# Reading a nanobody interface with acylphosphatase, mutation by mutation

The target was an acylphosphatase from Planctomycetota: MQINNLYTINATFSGLVQGVGFRQSVLQIAQHFELKGRVKNLENGTVELIAEGYREKVDSFLKMVQNRFHNNITQLQVNVISSLGYVDYKIEY

The starting nanobody, numbered sequentially along its chain: DVQLQESGGGLVQAGGSLRLSCAASGSLDDMFIVGWWRQAPGKEREFVARILFGGSTLLADSVKGRFTISIDSAENTLALQMNRLKPEDTAVYYCFANRFGQYWGQGTQVTVSS

Every structure and binding verdict here came from prediction, not measurement.

## 1. Position 99

We began with threonine in place of the binder's Arg99, which ranked far worse than the starting design, our first reference. In CDR3, arginine had formed a salt bridge with target Asp59, despite the like charge of target Arg55 nearby. The variant could not be docked reliably, perhaps because threonine was too short to reach the acid.

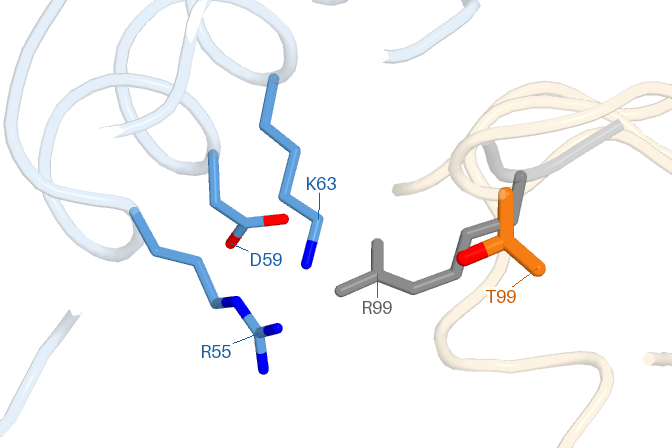
Threonine (orange) in place of Arg99 (gray), with target Arg55, Asp59 and Lys63 (blue). Each close-up shows one of several predicted models, with close polar atoms joined by dashes; the text goes by what most predictions agree on, which may be fewer bonds.

## 2. Position 98

Glutamine in place of Asn98, also in CDR3, was computed to be highly favorable and became the reference. Both amides hydrogen-bonded to the backbone of Val78, on a target strand, but the longer one came with a shifted pose. The binder's Asp30 and Phe32 gained contacts with a target helix, while its Ile33 and Phe47 lost strand packing. The extra methylene may have allowed this seating.

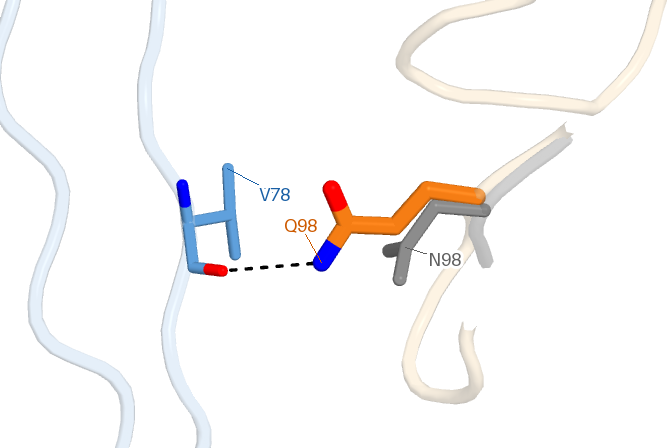
Glutamine in place of Asn98 near target Val78, with the old binder overlaid on the new pose.

## 3. Positions 29 and 33

Leucines in place of both Asp29 and Ile33, in CDR1, ranked better and were carried forward. Position 29 made no lasting contact before or after, and position 33 only grazed the target strand. The binder's Gln98 gained packing against target Val78, while CDR2 lost some contacts. Neither mutation could be credited alone, and the contacts offered no clear explanation.

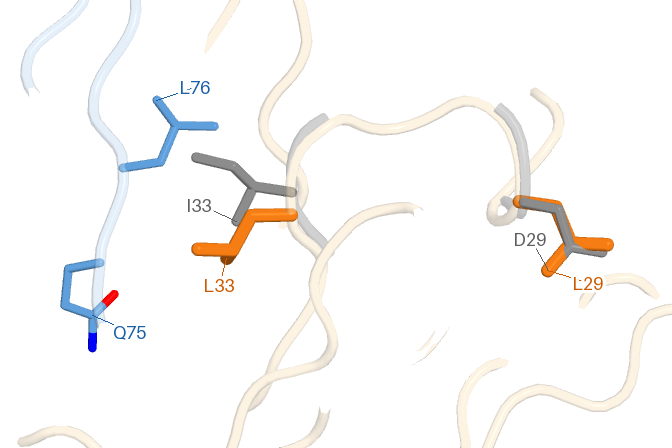
Leucines in place of Asp29 and Ile33, with target Gln75 and Leu76.

## 4. Position 99

With tyrosine in place of Arg99, the variant was expected to be a stronger binder, and it became the reference. Tyrosine traded the salt bridge with target Asp59 for a hydrogen bond and packing. Removing a positive charge beside target Arg55 and Lys63 probably helped, even though the binder's Asp30 lost its salt bridge to that lysine.

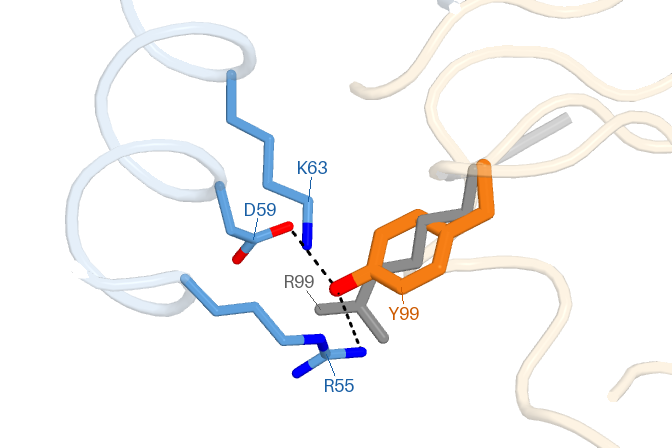
Tyrosine in place of Arg99, with target Arg55, Asp59 and Lys63.

## 5. Position 100

Isoleucine in place of Phe100 was far inferior by the score. This CDR3 ring had nestled among target Tyr7, Ile9, Arg55, Val58, Asp59 and Val80, whereas isoleucine reached only Tyr7. A smaller, branched side chain apparently could not fill the space between helix and strands.

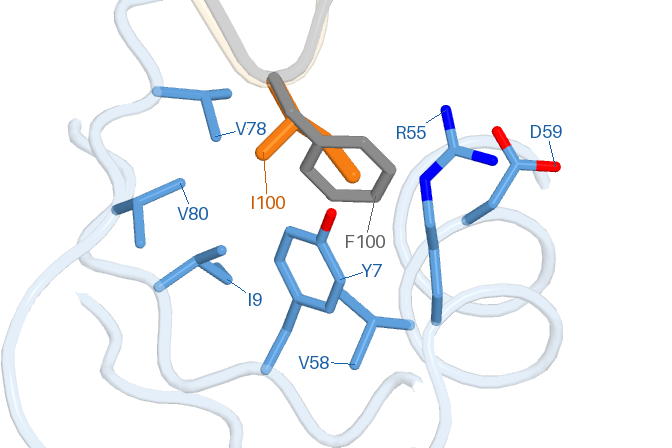
Isoleucine in place of Phe100, with target Tyr7, Ile9, Arg55, Val58, Asp59, Val78 and Val80.

## 6. Position 99

Serine in place of Tyr99 ranked much worse. The hydrogen bond and packing with target Asp59 disappeared, leaving only a brush with target Val78. A hydroxyl seemed of little use without the reach to deliver it.

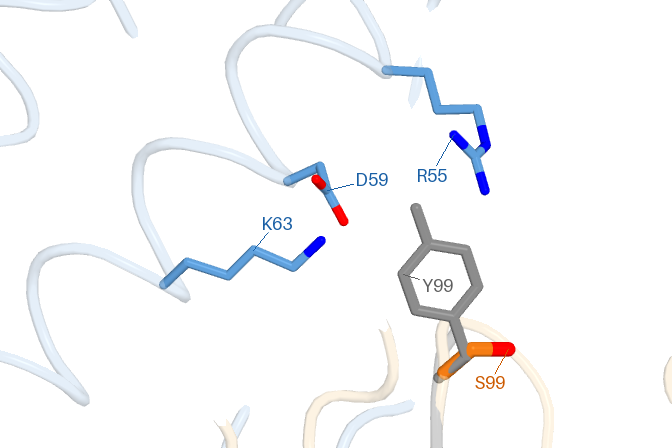
Serine in place of Tyr99, with target Arg55, Asp59 and Lys63.

## 7. Positions 98 and 99

Asparagine in place of Gln98, with arginine in place of Tyr99, was computed to be strongly unfavorable. Asparagine bonded to the backbone of target Leu76 instead of Val78. Arginine recovered the salt bridge to target Asp59, but again sat near two positive charges. Restoring both starting residues thus agreed with the earlier single mutations.

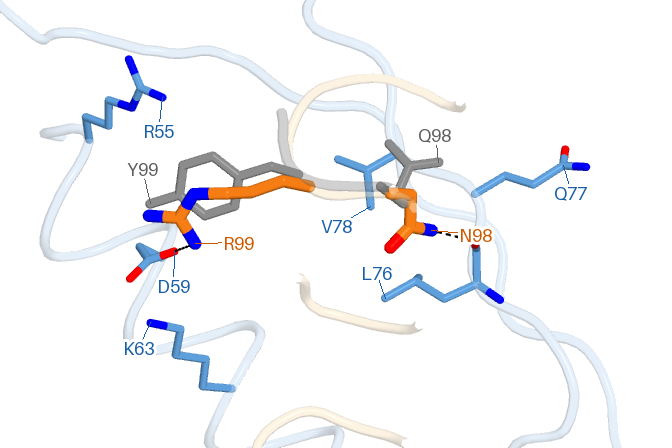
Asparagine and arginine in place of Gln98 and Tyr99, with target Arg55, Asp59, Lys63 and Leu76 to Val78.

## 8. Positions 98 and 99

The variant with isoleucine in place of Gln98 and proline in place of Tyr99 also ranked far below the reference. No dependable binding arrangement emerged. Neither side chain could replace the hydrogen bonds to target Val78 and Asp59, and proline may have distorted the loop, but their effects could not be separated.

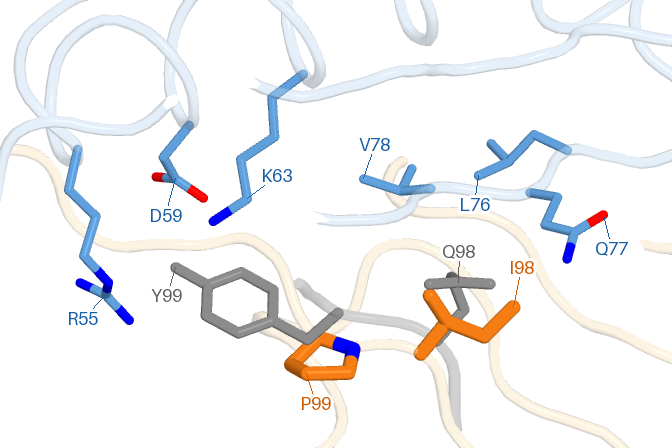
Isoleucine and proline in place of Gln98 and Tyr99, overlaid on the reference pose near target Asp59 and Val78.

## 9. Position 54

In CDR2, asparagine in place of Gly54 was inferior by the score. Glycine had skimmed target Asn67. Asparagine rested against target His70, while the binder's Phe53 lost its packing with Asn67. Adding a side chain may have disturbed a turn that relied on glycine's flexibility.

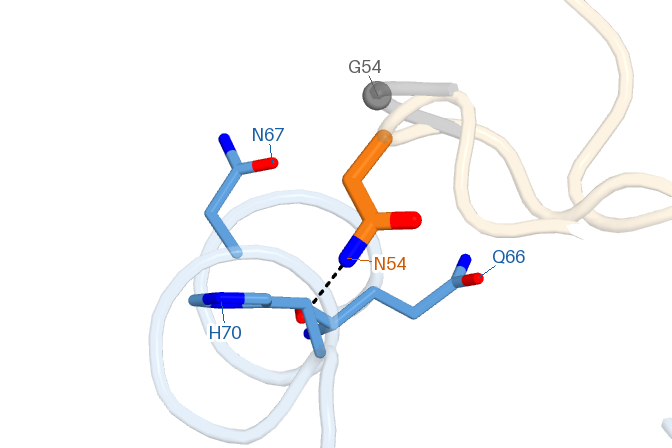
Asparagine in place of Gly54, with target Gln66, Asn67 and His70.

## 10. Positions 98 and 99

Threonine in place of Gln98, together with asparagine in place of Tyr99, was expected to give a much weaker binder. Threonine lay against target Leu76, asparagine hardly reached target Val78, and both original hydrogen bonds vanished. New strand packing by the binder's Leu33, Trp37 and Phe47 evidently did not compensate.

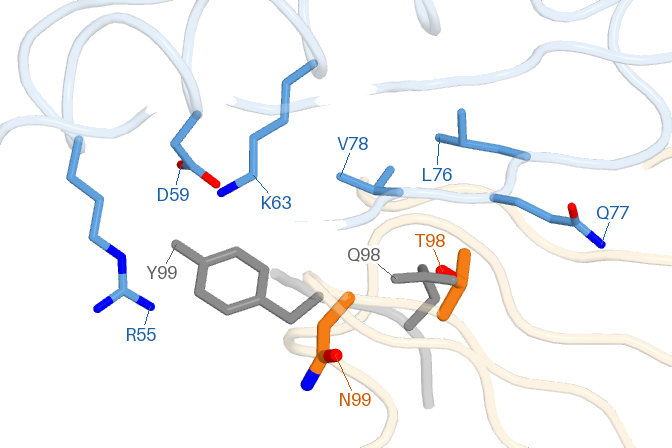
Threonine and asparagine in place of Gln98 and Tyr99, with target Arg55, Asp59, Lys63 and Leu76 to Val78.

## 11. Position 98

Aspartate in place of Gln98 ranked far worse. Yet it still packed against target Gln77 and Val78 and hydrogen-bonded to the Val78 backbone. Elsewhere, the binder's Phe32 and Tyr99 lost packing with target Asp59, and its Ser56 with target His70. The shorter side chain may have strained the fit, and burying its charge was probably costly.

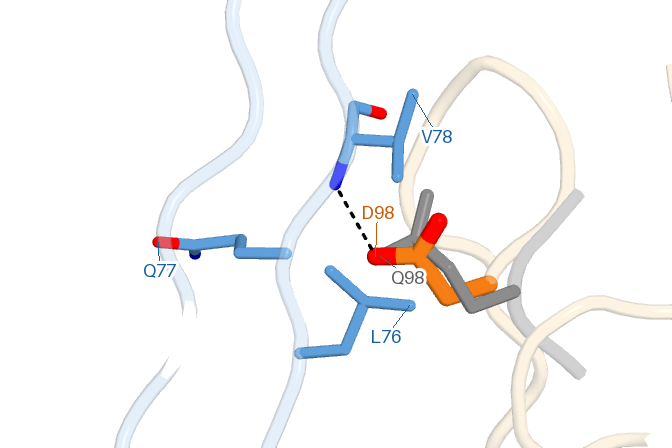
Aspartate in place of Gln98, with target Leu76, Gln77 and Val78.

## 12. Position 98

Tryptophan in place of Gln98 was likewise computed to be very unfavorable. Where glutamine had fitted against target Gln77 and Val78, the prediction now settled on no trustworthy arrangement. The indole was plausibly too bulky for this stretch of strand.

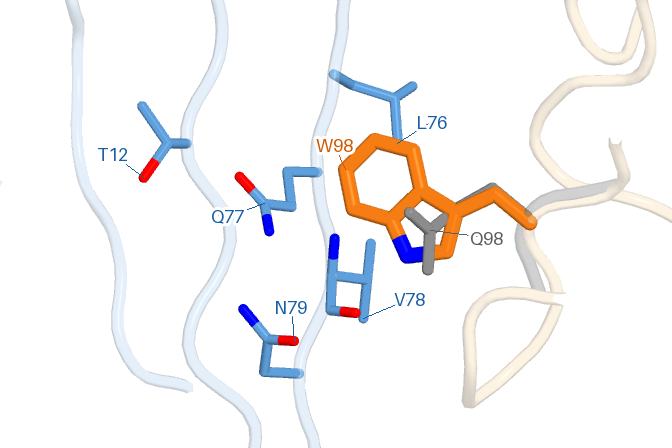
Tryptophan in place of Gln98, overlaid on the reference pose with target Thr12 and Leu76 to Asn79.

## 13. Position 52

Alanine in place of Leu52, in CDR2, ranked about level with the reference, which we kept. Packing against target Ile73 gave way to a glancing contact with target Gln66, and the binder's Ser56 lost touch with target His70. These contacts apparently contributed little.

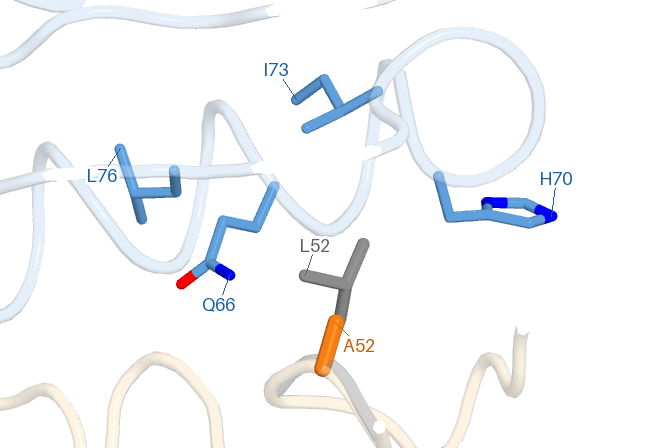
Alanine in place of Leu52, with target Gln66, His70, Ile73 and Leu76.

## 14. Position 30

Tyrosine in place of Asp30, in CDR1, proved far inferior by the score. Both residues hydrogen-bonded to target Lys63 through their own backbone, so the contacts did not explain the drop. The ring may have been awkward for the loop.

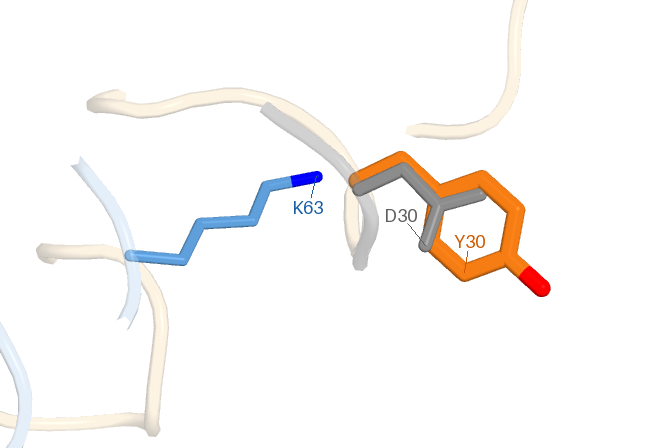
Tyrosine in place of Asp30, with target Lys63.

## 15. Position 99

With phenylalanine in place of Tyr99, we had a variant expected to be a far weaker binder. It could not be placed convincingly on the target. Only the hydroxyl had been removed, which suggested that tyrosine's hydrogen bond to target Asp59 mattered and the ring alone was insufficient.

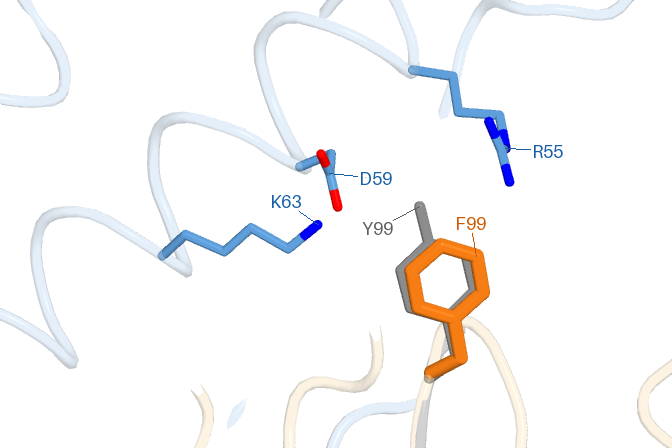
Phenylalanine in place of Tyr99, overlaid on the reference pose with target Arg55, Asp59 and Lys63.

## 16. Position 30

Glutamine in place of Asp30 was computed to be roughly neutral, and the reference stayed. It kept the backbone hydrogen bond to target Lys63 and added another through its side chain, without evident benefit. A negative charge therefore seemed dispensable here.

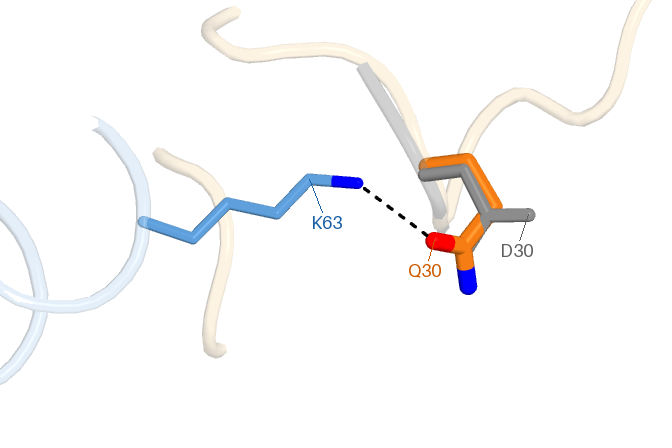
Glutamine in place of Asp30, with target Lys63.

## 17. Position 99

Asparagine in place of Tyr99, this time alone, ranked much worse. The predicted docking became uncertain. Asparagine could donate a hydrogen bond but, like serine and threonine, was probably too short to reach target Asp59.

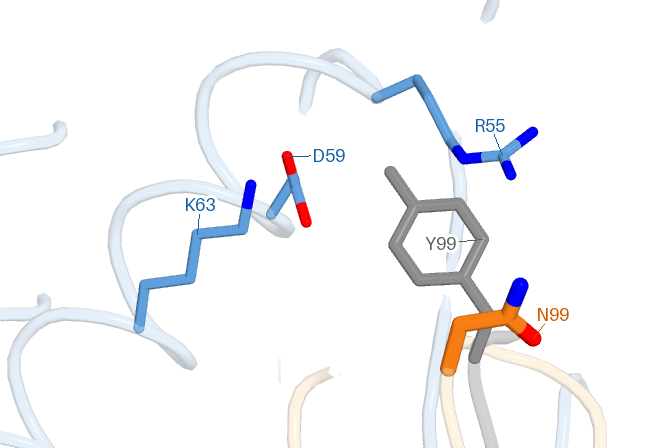
Asparagine in place of Tyr99, with target Arg55, Asp59 and Lys63.

## What the predictions favored

The best design was variant 4, carrying Leu29, Leu33, Gln98 and Tyr99. It ranked far better than the start and had a confidently predicted interface.

Its sequence: DVQLQESGGGLVQAGGSLRLSCAASGSLLDMFLVGWWRQAPGKEREFVARILFGGSTLLADSVKGRFTISIDSAENTLALQMNRLKPEDTAVYYCFAQYFGQYWGQGTQVTVSS

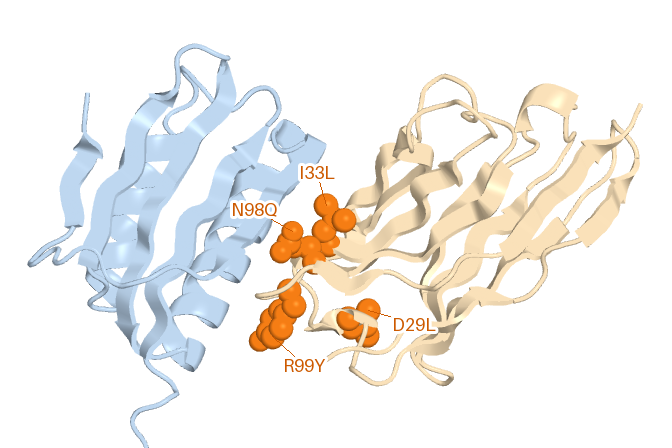
The final complex, with the target pale blue, the binder pale orange and the mutated side chains as orange spheres.

The predictions favored three adjacent CDR3 residues as the core. Position 98 did best with glutamine, a slender, neutral amide bonding to the backbone of target Val78. Position 99 called for a long hydrogen-bond donor reaching target Asp59, preferably uncharged tyrosine, given target Arg55 and Lys63 nearby. Position 100 favored phenylalanine's broad ring between helix and strands.

Around that core, the binder's Phe32 and Phe53 packed against the helix, while its Arg50 and Gln102 hydrogen-bonded to the target backbone, though none of these was varied. Binder position 52 tolerated alanine, and position 30 accepted aspartate or glutamine.

The predictions argued against tyrosine at 30, asparagine at 54, shorter, acidic or bulky residues at 98, short side chains or a bare ring at 99, and trading the ring at 100 for isoleucine.